# A nanobody against a bacterial UBP-type domain

The target was a bacterial UBP-type domain-containing protein, possibly a single domain of it. Its site combined strands and loops, with leucines and tryptophans lying among charged side chains.

Target sequence: MTCEHLNNLIVENLISKAAYPIFRCEECIKINSRWVHLRICQTCGKMLCCDSSKHQHARRHYEATNHAVVSSAELGELWLWCFADEQGKEY

Starting nanobody: QLQLVESGGGLVQAGGSMRLSCAASGSISGRIMGWHRQAPGKQRELVAAIGNGVTVYDDSVKGRFTISRDNTKNTVYLQMNSLKVEDTAVYYCARKRIVGNGSEYYWGQGTQVTVSS

Numbering runs sequentially along each chain, not by an antibody scheme. At the start, the binder's CDR1 lay against target L78, W79 and E90, while CDR2 and framework L46 together covered target L75, G76, L78 and Y91. CDR3 reached from target E77 and E90 across W79 and W81 to R39 and D51.

All structures and binding outcomes here were computed, not measured. Each variant was made from the running best and compared with it.

## CDR3 along the tryptophans

Swapping in N101V left the nanobody a weaker predicted binder. Binder N101 had rested on target D51 and W81, hydrogen bonding to D51 and, through its backbone, to R39. Valine kept all but the D51 bond, which its nonpolar side chain cannot make. Hydrogen bonds from binder I98, S103 and Y105 also dropped out.

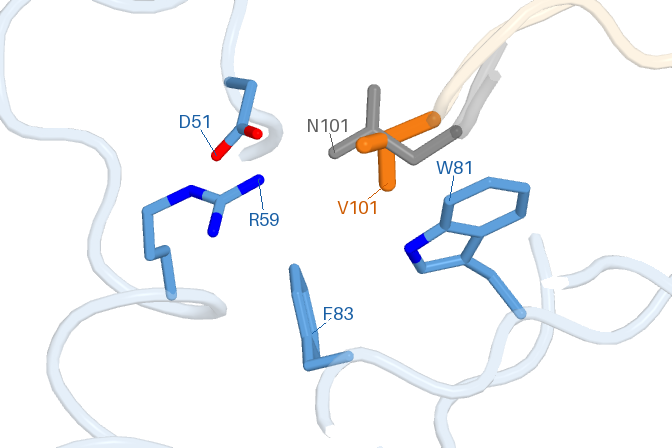
N101V beside target D51, R59, W81 and F83, with the old side chain gray, the new one orange and target residues blue. Only one of the repeated predictions is pictured each time, with dashes for its possible hydrogen bonds; a bond that most other predictions lack is treated as absent in the text.

The model said S103V left the interface about as strong. Binder S103 had hydrogen bonded to target E77 and W79, which valine only grazed. Those bonds seemed dispensable, although new packing between binder I98 and target K89 may have compensated.

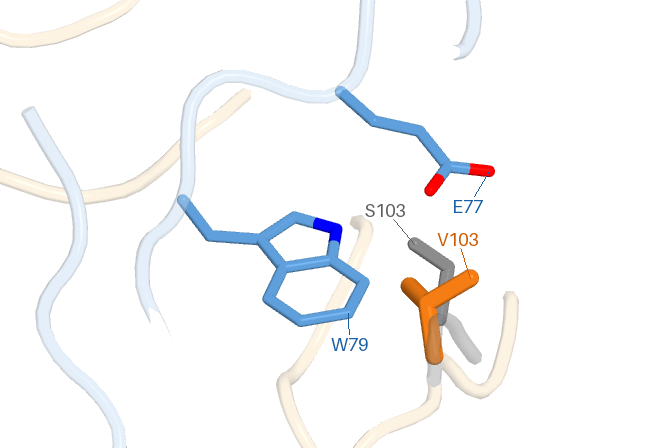
S103V beside target E77 and W79.

The N101W mutant was expected to bind less avidly than the running best. Tryptophan lay against target D51 and R59, giving up the W81 contact and the hydrogen bonds to R39 and D51. The ring was probably too bulky to sit where asparagine had.

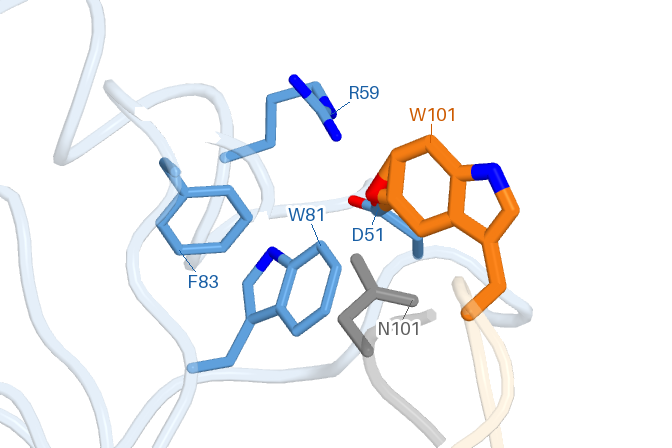
N101W with target D51, R59, W81 and F83.

In the N101I variant, modelled binding was weaker than in the running best. Isoleucine extended the packing to target W79 and F83 but lost the D51 hydrogen bond, while binder S103 and Y105 lost theirs to target E77. Extra nonpolar contact apparently could not replace the polar interactions.

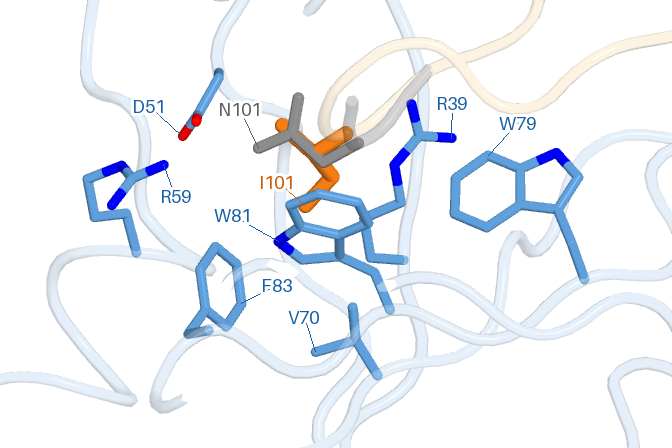
N101I among target R39, D51, W79, W81 and F83.

Set against the running best, G100P was judged worse in predicted binding. Proline settled on target W81, which glycine had hardly reached, but hydrogen bonds to target E77, W79 and E90 disappeared elsewhere. Its ring restricts the backbone and may have strained CDR3.

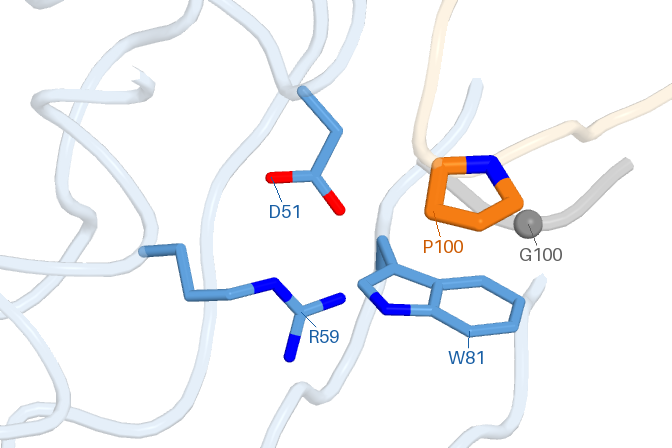
G100P near target D51, R59 and W81, with the old binder laid onto the new pose.

Introducing S103K lowered the predicted affinity. Lysine traded serine's hydrogen bonds for packing and a salt bridge with target E77, and binder Y105 lost its own bond to that glutamate. Since valine had been tolerated, lysine's length or charge was a likelier problem than the missing hydroxyl.

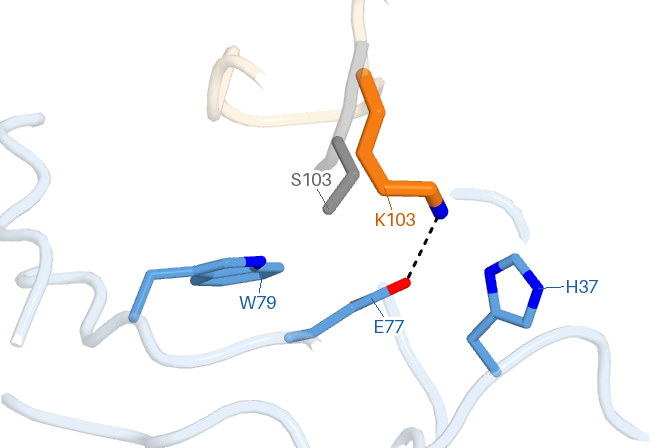
S103K beside target H37, E77 and W79.

According to the model, I98K weakened the interface. Binder I98 had lain against target W79, G88 and E90, with a backbone hydrogen bond to E90. Lysine kept W79 and G88 and reached W81, but lost E90 despite their opposite charges. A branched hydrophobe seemed to fit this strand surface better.

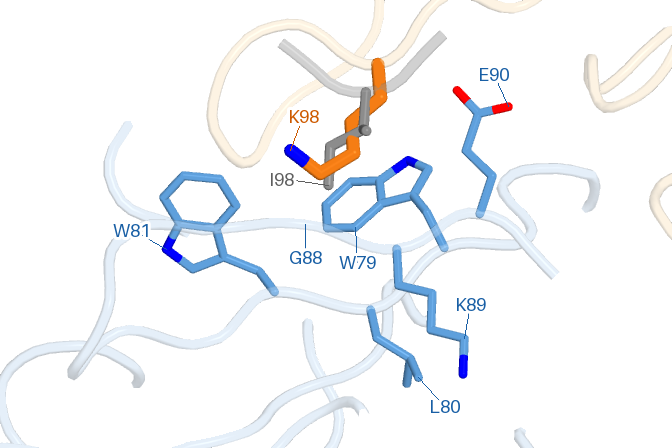
I98K against target W79, W81, G88 and E90.

## CDR1 and CDR2 around the leucine loop

The V56W mutant was predicted to bind far less avidly than the running best. Binder V56, in CDR2, had nestled against target L75. With tryptophan, the nanobody could not be placed reliably, so crowding was a plausible cause that no contacts could confirm.

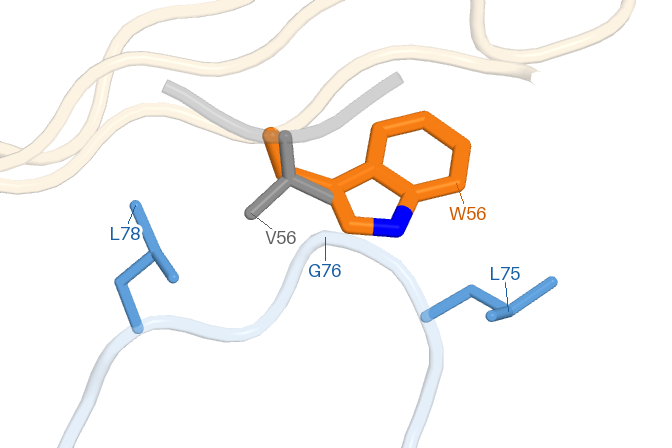
V56W beside target L75, G76 and L78.

In the I32Y variant, computed binding was far weaker. Binder I32, in CDR1, had touched target L78, W79 and E90 and bonded to E90 through its backbone. No trustworthy arrangement of the complex emerged, perhaps because this spot had no room for a phenol ring.

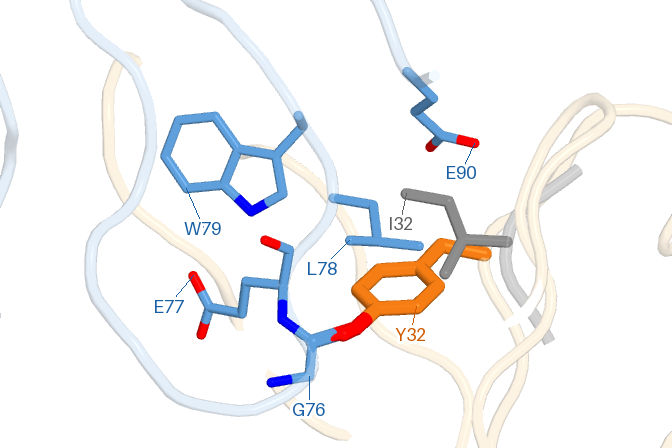
I32Y among target L78, W79 and E90.

When N52S was compared with the running best, its predicted binding was about equivalent. Serine lost the packing of binder N52 against target Y91 but preserved the hydrogen bond between their backbones, suggesting that the side chain contributed little. The starting design remained the running best.

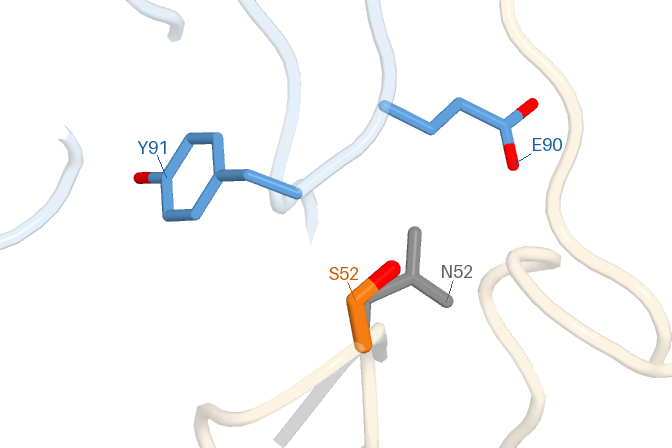
Binder N52S beside target E90 and Y91.

## The CDR3 tip and target R39

Swapping in N101D made the nanobody a stronger predicted binder, and it became the running best. Aspartate, nearly asparagine's shape, kept the backbone bond to target R39 and added a salt bridge to it. It also gained packing on target C50 and F83 and bonded to the backbone of D51. These gains apparently outweighed the nearby negative charge of D51.

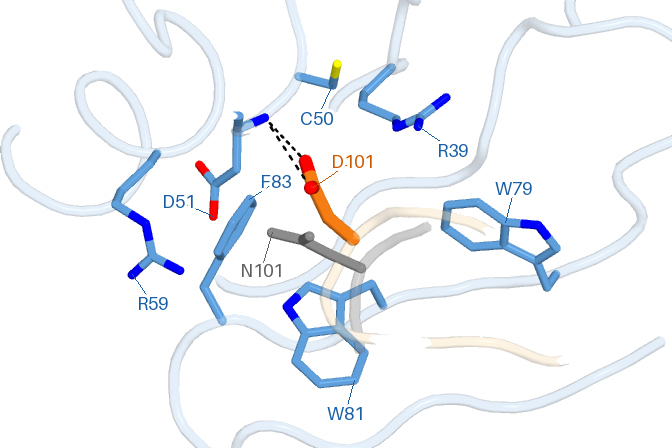
N101D among target R39, C50, D51, W81 and F83.

The model said adding G102D left the interface about as strong as with N101D alone. Glycine had only brushed target R39 and W79, whereas aspartate formed a salt bridge with R39 and a hydrogen bond to target S52. Binder S103 lost its bond to target W79, possibly cancelling the gain.

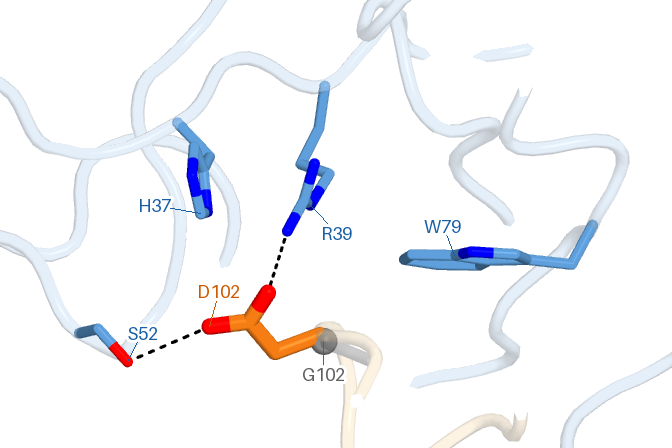
G102D near target H37, R39, S52 and W79.

The G102E mutant was expected to bind more avidly than the running best, and the mutation was carried forward. Glutamate engaged target R39 and S52 as aspartate had, but also hydrogen bonded to H37 and lay against C50 and S52, at no cost elsewhere. Its extra methylene probably supplied the reach.

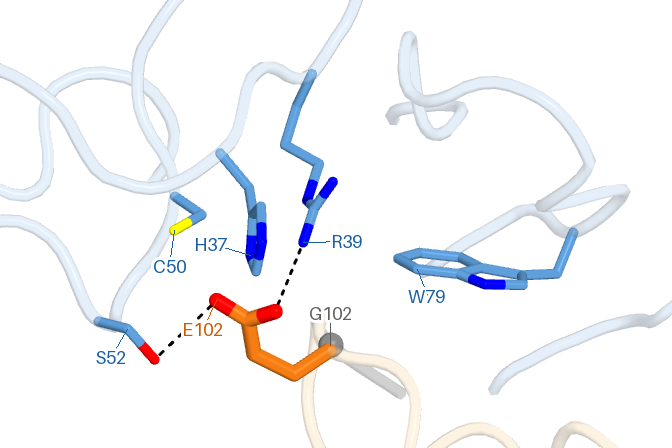
G102E near target H37, R39, C50 and S52.

## The CDR3 base and target G76

In the K96D variant, predicted binding was far weaker than in the running best, now N101D+G102E. Binder K96 had hydrogen bonded to the backbone of target G76. With aspartate, the complex was too uncertain to interpret, though repulsion from target E77 and E90 was a reasonable suspicion.

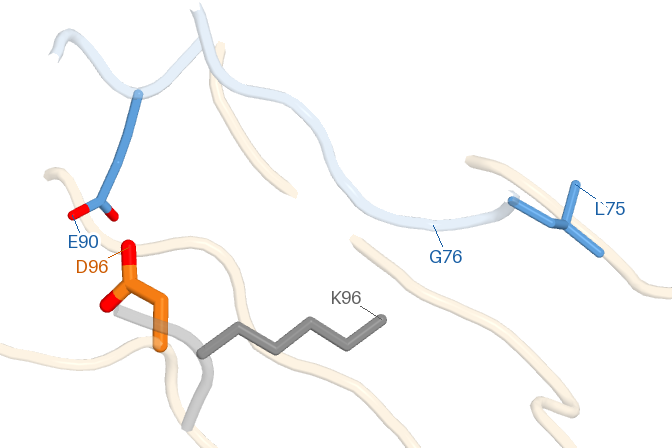
K96D near target L75, G76 and E90, with the variant laid onto the earlier design's pose.

Against the same running best, K96Q was judged better in modelled binding, and it was kept. Glutamine preserved the bond to target G76, added one to W79 and leaned on E77. A neutral amide, able both to donate and to accept hydrogen bonds, seemed well matched to this loop.

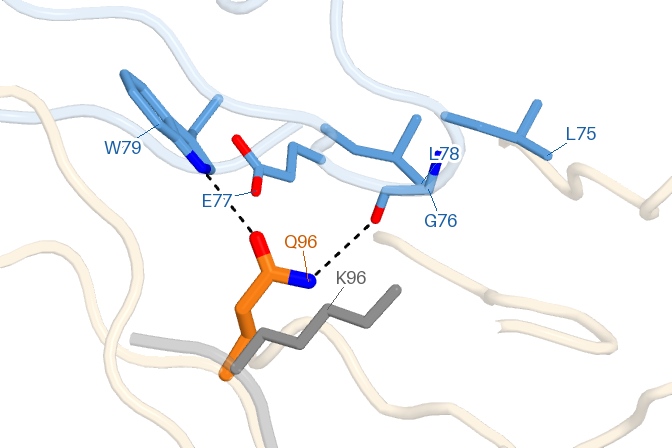
K96Q beside target G76, E77 and W79.

Putting Q96M into N101D+G102E+K96Q gave a roughly equal predicted binder, so glutamine stayed. Methionine gave up the hydrogen bonds and the target E77 contact, settling against W79 and E90 instead. Packing by a flexible, uncharged side chain could apparently substitute for the polar contacts.

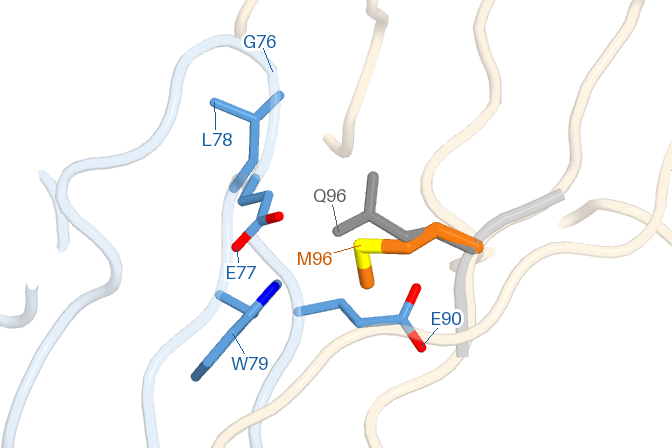
Q96M among target G76, E77, W79 and E90.

## Target L78 and the C-terminal strand

In the model, G51A left the strength of the interface about unchanged, and it was not kept. Binder G51, in CDR2, had scarcely met target L78 and Y91. Alanine made contact with L78, but binder N52 lost its backbone bond to Y91, plausibly an even trade.

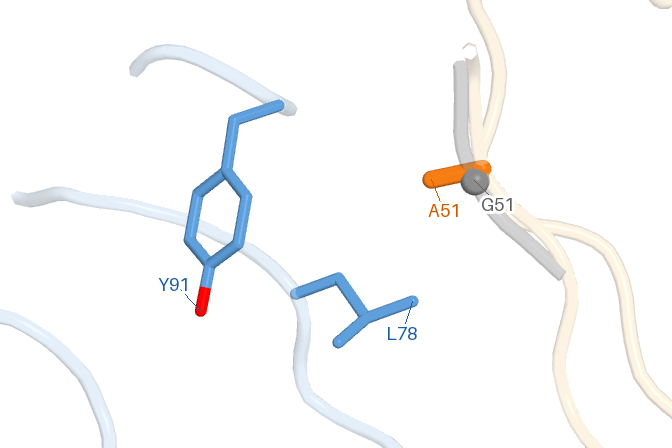
Binder G51A beside target L78 and Y91.

The I98K mutant, now made on N101D+G102E+K96Q, was expected to bind far less avidly. Lysine retained target W79, W81 and G88 but let go of K89 and E90. Target E90 also lost its salt bridge with binder R31 and its hydrogen bond with the backbone of binder I32. This disruption of CDR1 may explain why the penalty was larger than before.

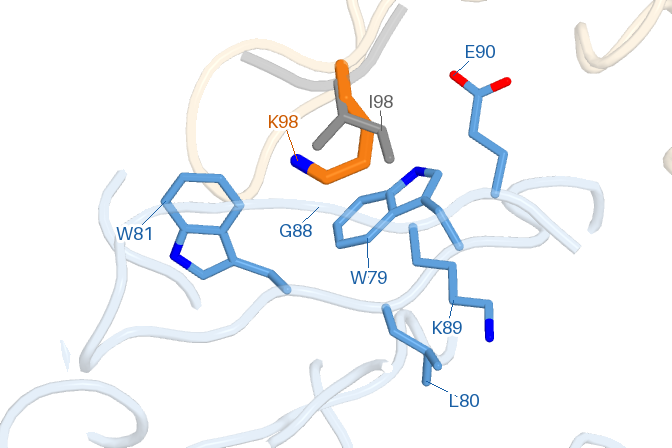
I98K against target W79, W81, G88, K89 and E90.

## The whole interface

The best design overall was K96Q+N101D+G102E. It was predicted to bind far better than the start, and its interface was modelled with confidence.

Final sequence: QLQLVESGGGLVQAGGSMRLSCAASGSISGRIMGWHRQAPGKQRELVAAIGNGVTVYDDSVKGRFTISRDNTKNTVYLQMNSLKVEDTAVYYCARQRIVGDESEYYWGQGTQVTVSS

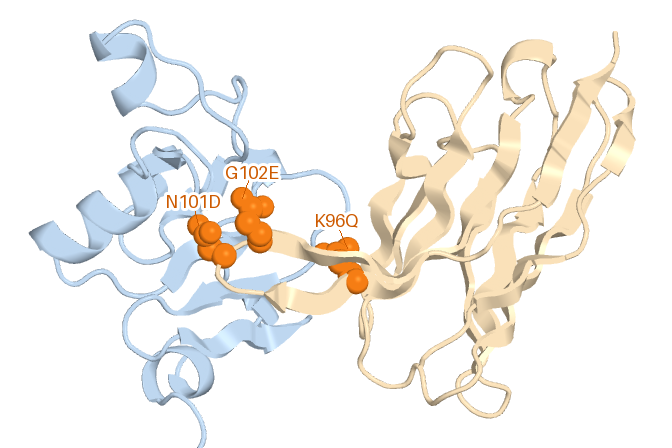
The final complex, with the target pale blue, the binder pale orange and the side chains of K96Q+N101D+G102E as orange spheres.

The predictions favored an acidic CDR3 tip facing target R39, with aspartate at binder position 101 and the longer glutamate at 102, which also reached target H37 and S52. At binder 96 they favored a fairly long, uncharged side chain, either glutamine or methionine. Branched hydrophobes appeared to carry the packing: binder I32 and I98 on target W79 and E90, and binder V56 on target L75. Binder positions 51, 52 and 103 tolerated the small replacements tried.

The changes to avoid, by these predictions, were large aromatics at binder 32 and 56, hydrophobes at 101, proline at 100, aspartate at 96, and lysine at 98 or 103, even with a target glutamate close by.